# Shaping an antibody interface against a UrcA family protein

An acidic surface is awkward to bind, because a carboxylate gives up water when it is covered and needs a polar partner in return. This site on a UrcA family protein from Alphaproteobacteria mixed acids such as E27, E29, D49 and E78 with small polar and nonpolar residues, spread over strands, loops and a helix. All structures and binding effects here were model predictions, and experiments might show otherwise.

Target sequence: MFRTLLASVAAVGFAGSAFAGTVFTAELESPVTKAEKIVAAKVLWNCEDTTCTAEMSRKTATVRTCKKVVKKIGKVSEFASASGALSAEELEVCNEAAK

Starting antibody Fv: VH: QVQLVQSGAEVKKPGSSVKVSCKASGGSLSKRSVSWVRQAPGQGLEWMGGIPQILGGTNYAQKFQGRVTITADESSAYMELSSLRSEDTAVYYCATSKSPGYFTRLEYWGQGTLVTVSS VL: DIQMTQSPSTLSASVGDRVTITCRASQNIYKSLAWYQQKPGKAPNLLIYKASNLQTGVPSRFSGSGSGTEFTLTISSLQPDDLATYYCQQLEQPSTFGQGTKVEVK

Heavy- and light-chain residues carry the prefixes H: and L: and are numbered sequentially along each chain; unprefixed residues belong to the target. Each mutant was made from the running best and compared with it.

## CDR-H2 and the light-chain edge

H:P52->H, in CDR-H2, was predicted to disfavor binding. The proline had made no consistent contact, and histidine only grazed T25 and E78. The antibody shifted, bringing H:I54 against T25 and T53 but costing H:Y102 its contacts with A82 and G84. The proline may have served to shape the loop.

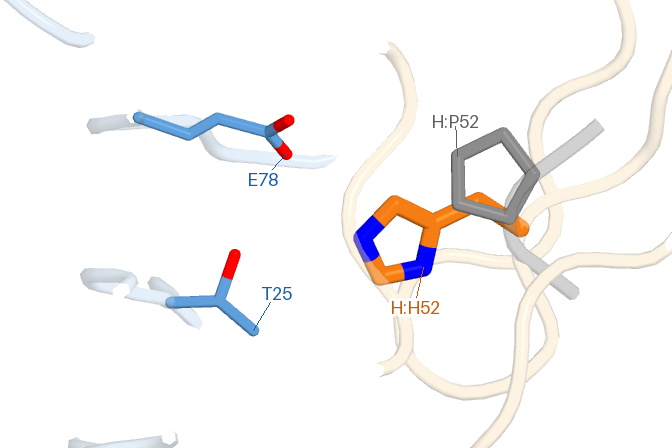
H:P52->H near T25 and E78, with the old side chain gray, the new one orange and target residues blue. These views use one predicted model apiece and draw its polar contacts as dashes; the text follows the consensus of the predictions, so the two can differ.

For the L:Y49->I + L:L91->D mutant, predicted binding was far worse. The framework tyrosine had brushed D49 and T50, and the CDR-L3 leucine had brushed S77; afterwards, the antibody could not be placed reliably. Such light contacts did not explain so large a loss.

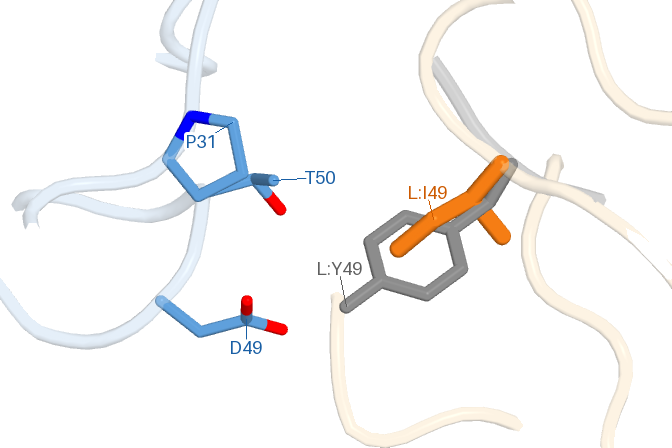
L:Y49->I, overlaid on the earlier pose, with P31, D49 and T50.

## The CDR-H3 tip and the light-chain loops

The H:F103->Q + L:K31->D mutant was expected to bind less strongly than the running best, and its position on the target was uncertain. H:F103 had rested against E78 and hydrogen-bonded to it through the main chain, while L:K31, in CDR-L1, had lain against E29. An aspartate there might have repelled E29, but neither substitution was tested alone.

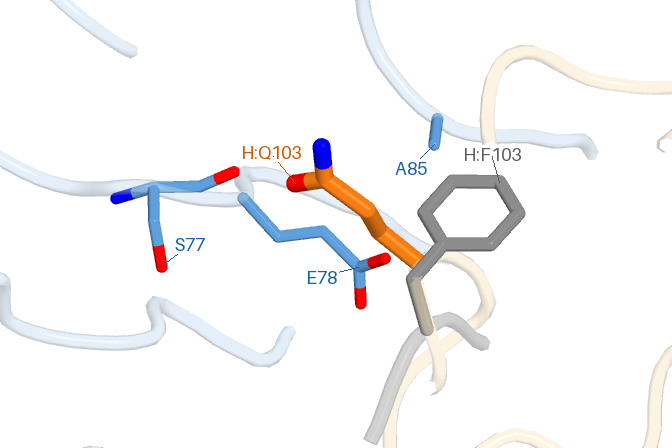
H:F103->Q with S77, E78 and A85.

H:Y102->L, in CDR-H3, strongly disfavored predicted binding and left no dependable pose. The tyrosine had covered E78, A80 and G84, made a backbone hydrogen bond with E78, and hydrogen-bonded to the main chain of S81 and A82. Leucine lacks both the flat ring and the hydroxyl, which probably suited this stretch of small residues and accessible backbone.

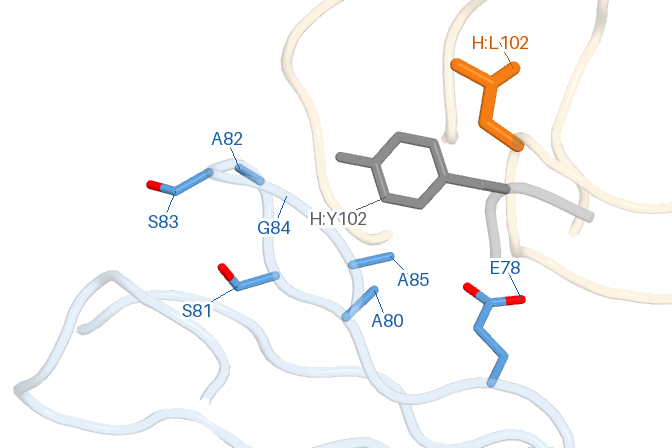
H:Y102->L with E78 and the stretch from A80 to A85.

With L:K31->S + L:E92->D, the modelled interface bound better. Serine gave up the contact with E29, while the shorter acid in CDR-L3 left S77 to lie against A88 and hydrogen-bond to its backbone. In the shifted pose, H:I54 reached T25 and T53, and H:S99 bonded to E78 as H:Y102 and H:F103 lost their backbone bonds to it. The new bond at A88 may have helped, though this comparison could not divide the credit. Both substitutions entered the running best.

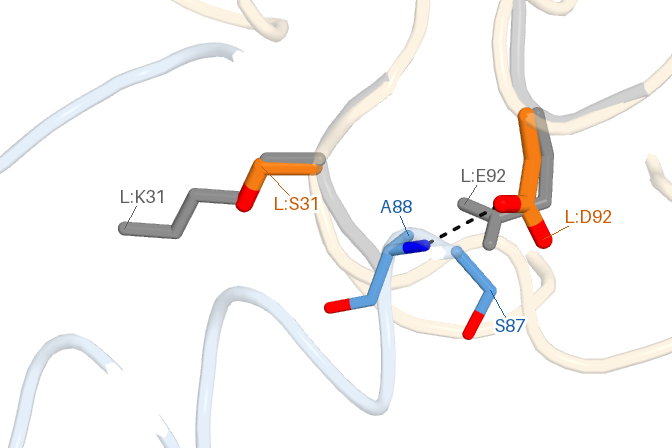
L:K31->S + L:E92->D with S87 and A88, the old binder overlaid on the new pose.

The H:F103->W + L:D92->P mutant was computed to bind less strongly. Where phenylalanine had only skimmed E78, tryptophan spread across S77, E78, S87, A88 and L91. Proline, however, lost the hold on A88, and the antibody moved, giving up the contacts H:I54 and H:S99 had just gained. A wider footprint at one position did not ensure a better interface.

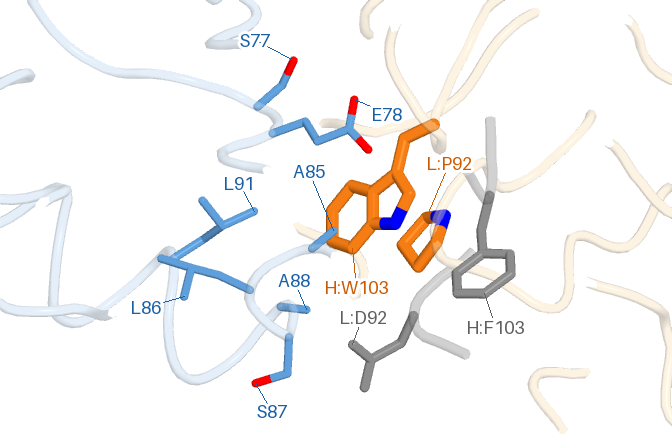
H:F103->W + L:D92->P with S77, E78, S87, A88 and L91.

L:D92->Q had a roughly neutral influence on predicted binding. Glutamine lost the hydrogen bond to A88 and lay only loosely near S77, A88 and L91. H:Y102 and H:F103 regained their backbone bonds to E78, while H:I54 left T25 and T53 and H:S99 released E78. The exchanges apparently balanced, suggesting that an acid was not essential here. L:D92 was retained.

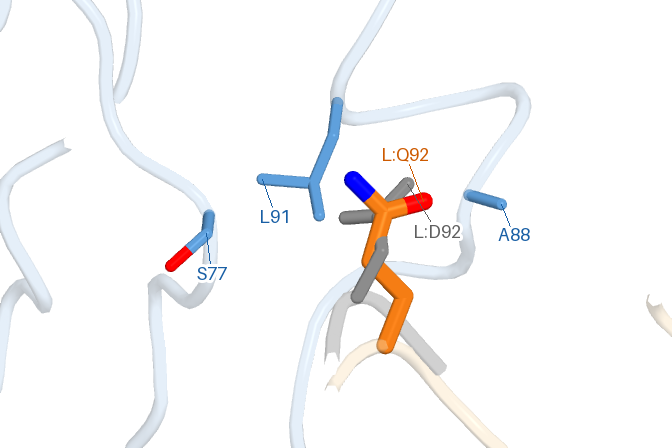
L:D92->Q with S77, A88 and L91, the old binder overlaid on the new pose.

For L:S32->P, in CDR-L1, computed binding was much worse, with no trustworthy placement of the antibody. The serine's faint contact with A88 could hardly account for this. Proline removes a backbone NH and restricts the main chain, so it may have distorted the loop.

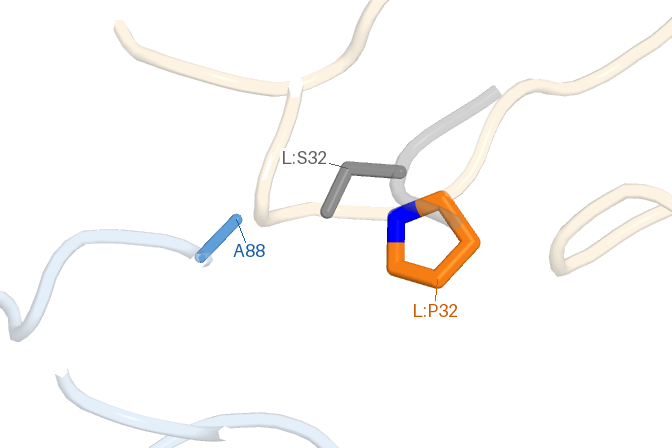
L:S32->P, overlaid on the earlier pose, with A88.

## CDR-H3 and the acids E27 and E78

The H:P100->H + H:T104->H mutant was predicted to bind far less strongly than the running best. H:P100 had nestled against T25, E27 and T51; its replacement bonded to T51 and, through the backbone, to E27, but left T25. The other histidine lost the threonine's marginal contact with E78. The pose changed: H:S99 lost its bonds to both glutamates and H:G101 its bond to E78, although H:Y102 and H:F103 gained backbone bonds there. The new bonds apparently could not compensate for a disturbed loop.

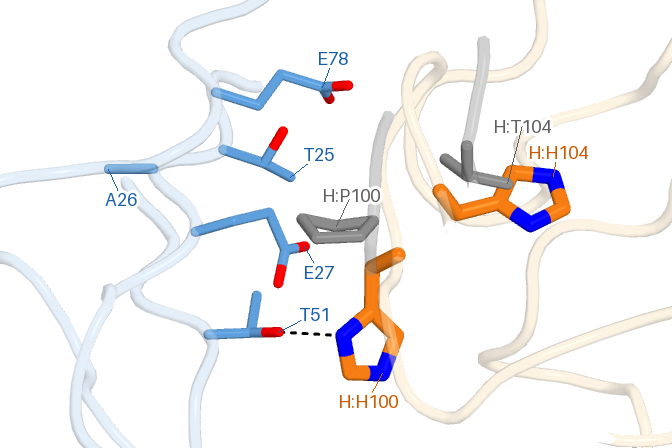
H:P100->H + H:T104->H with T25, E27, T51 and E78.

H:R105->H disfavored binding in the model. Arginine had formed a salt bridge with E27, whereas histidine, shorter and mostly uncharged at neutral pH, found no lasting partner. H:S99 also lost its bond to E27. Reach and positive charge both seemed useful here.

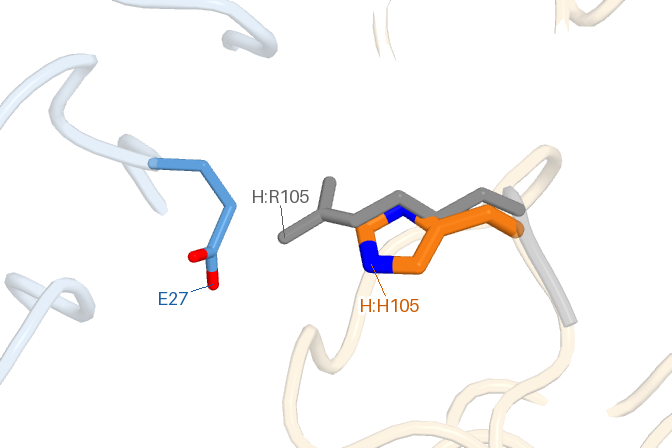
H:R105->H with E27.

For H:S99->D + H:Y102->I, predicted binding was far worse, and no convincing pose emerged. The serine had hydrogen-bonded to E27 and E78, an unpromising place for a third carboxylate. Isoleucine removed the ring that had covered A80, G84 and A85, along with the hydroxyl suited to the S81 and A82 backbone. Either change could have been responsible.

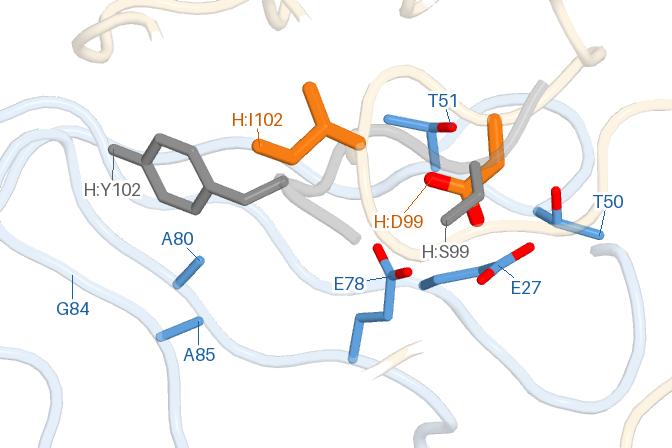
H:S99->D + H:Y102->I, overlaid on the earlier pose, with E27, E78, A80, G84 and A85.

The H:R105->D mutant was expected to bind less strongly. Aspartate made no persistent contact in place of the salt bridge, the antibody shifted, and H:S99 lost its bonds to E27 and E78. As with histidine, the likely cost was losing a positive partner for E27.

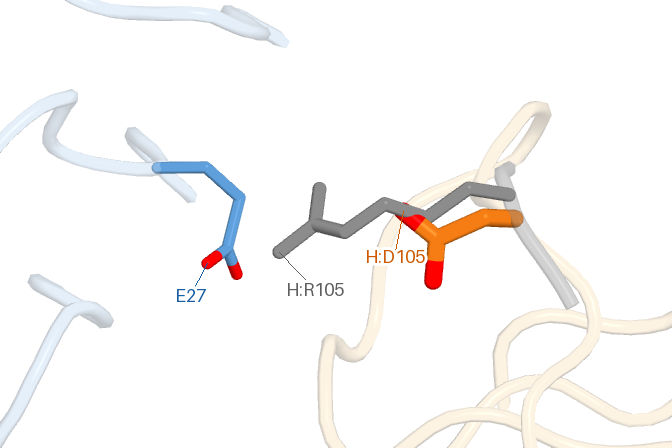
H:R105->D with E27.

## CDR-L3 and the helix

L:D92->W favored predicted binding. The aspartate's hydrogen bond to A88 gave way to a broad ring lying against S77, A88 and L91. As the pose adjusted, H:Y102 recovered its contacts with E78, H:I54 moved from T25 and T53 to V23, and H:S99 released E78. Glutamine had caused similar rearrangements without a gain, so fuller coverage of this partly nonpolar patch was the probable advantage. This mutant became the running best.

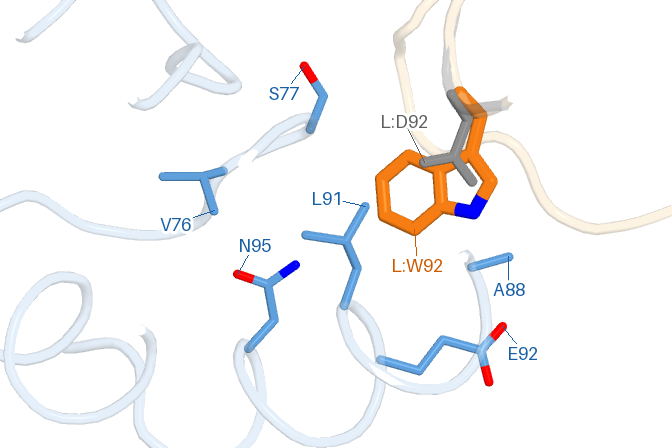
L:D92->W with S77, A88, L91 and N95, the old binder overlaid on the new pose.

With L:Q93->I, the modelled interface bound worse. Glutamine had rested against S87 and A88, but isoleucine instead met T4, near the target's N terminus. The shift brought L:Y30 to A88 and target E92, yet broke the H:R105 salt bridge with D49 and the contacts of H:L55 with A80 and L:S31 with E29. These scattered losses probably outweighed the gains.

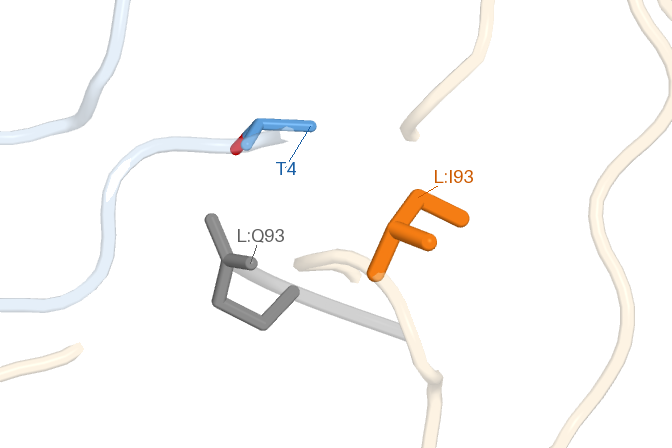
L:Q93->I with T4, the old binder overlaid on the new pose.

## The center of the site and its flanks

The H:Y102->K + H:F103->M mutant was computed to bind far less strongly and could not be positioned with confidence. Both aromatic residues had made backbone bonds with E78, and the tyrosine had also engaged A80, S81, A82 and G84. Lysine's charge might seem to suit E78, but two flexible chains were apparently poor replacements for the rings.

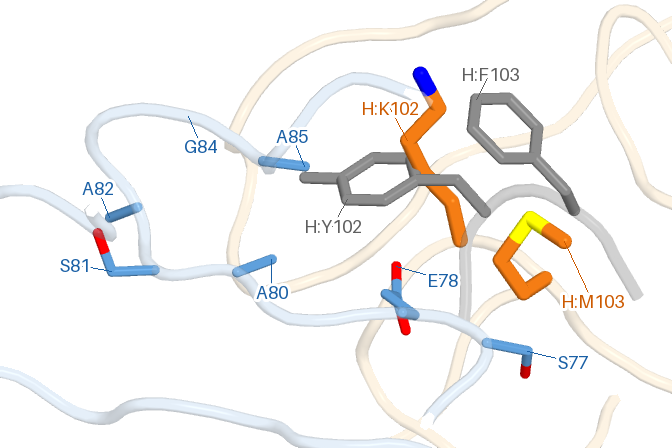
H:Y102->K + H:F103->M with E78, A80, S81, A82 and G84.

L:S31->K, a return to the starting residue, was about neutral for predicted binding. Lysine kept the serine's backbone bond to E29 and also lay against that residue, while H:L55 lost contact with F24. This hinted that the earlier paired gain had come mainly from L:E92->D, although the background now differed. L:S31 was retained.

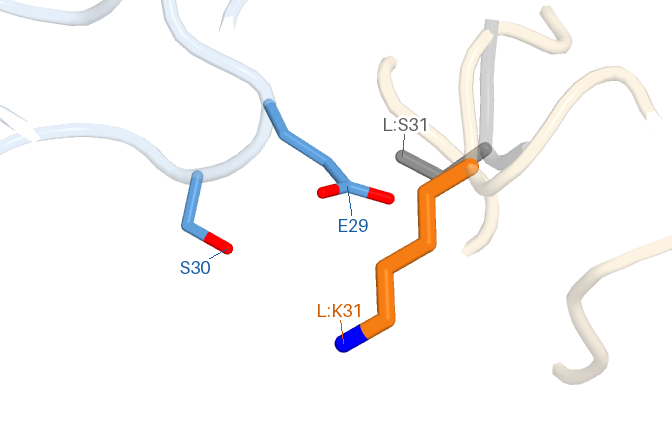
L:S31->K with E29 and S30.

For H:L55->V + H:Y102->H, predicted binding was much worse. The CDR-H2 leucine had spanned V23, F24, T25, A80 and S81; the shorter valine reached only S81. Histidine kept the backbone bond with E78 but none of the tyrosine's other contacts. Both side chains seemed too short, though their separate costs were unknown.

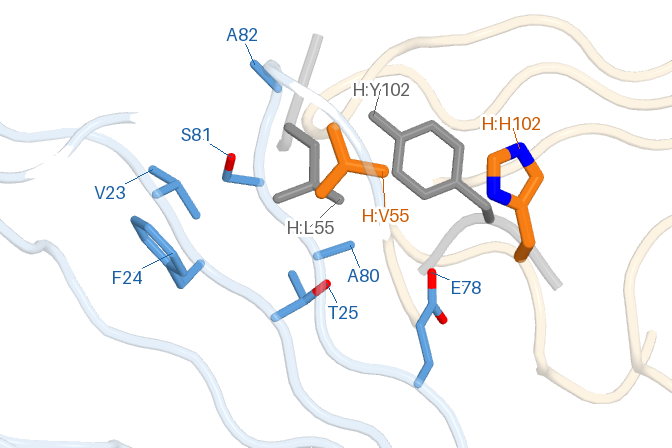
H:L55->V + H:Y102->H with V23, F24, T25, E78, A80, S81 and A82.

## What the site asked of a binder

The best design overall carried L:K31->S + L:E92->W. It was predicted to bind far better than the starting antibody, with moderate confidence in the modelled interface.

Final sequence: VH: QVQLVQSGAEVKKPGSSVKVSCKASGGSLSKRSVSWVRQAPGQGLEWMGGIPQILGGTNYAQKFQGRVTITADESSAYMELSSLRSEDTAVYYCATSKSPGYFTRLEYWGQGTLVTVSS VL: DIQMTQSPSTLSASVGDRVTITCRASQNIYSSLAWYQQKPGKAPNLLIYKASNLQTGVPSRFSGSGSGTEFTLTISSLQPDDLATYYCQQLWQPSTFGQGTKVEVK

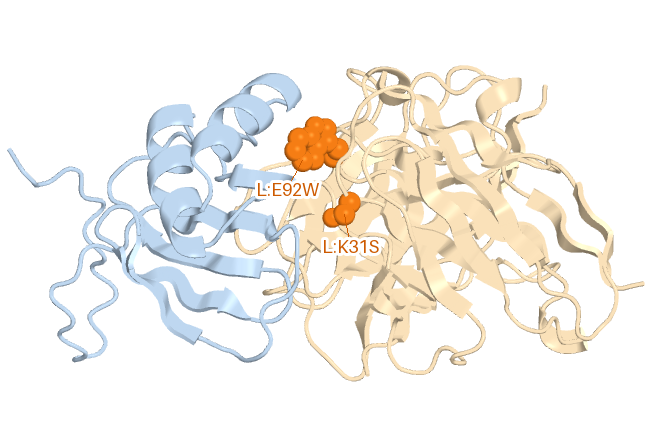
The final complex, with the target pale blue, the binder pale orange and side chains that differ from the start as orange spheres.

The predictions favored a CDR-H3 that matched two kinds of surface. H:Y102 supplied a ring for E78, A80 and G84 and hydrogen bonds for the backbone of S81 and A82; every mutant lacking it fared far worse. Nearby, the long, positive H:R105 paired with E27 and D49, the small hydroxyl of H:S99 bonded to E27, and H:P100 fitted against T25 and T51.

On the flanks, the predictions favored a large aromatic at L:92 over S77, A88 and L91, with the polar L:Q93 beside it. The hydrophobic H:L55 covered V23 to T25, though it was never tested alone. L:K50, never varied, engaged E27, E29 and S77, while L:31 accepted serine or lysine.

The predictions argued against replacing H:Y102, removing the charge of H:R105, placing isoleucine at L:93, adding proline at L:32 or replacing it at H:52. Less certainly, since the evidence came mostly from paired substitutions, they also argued against placing new carboxylates beside the target's own.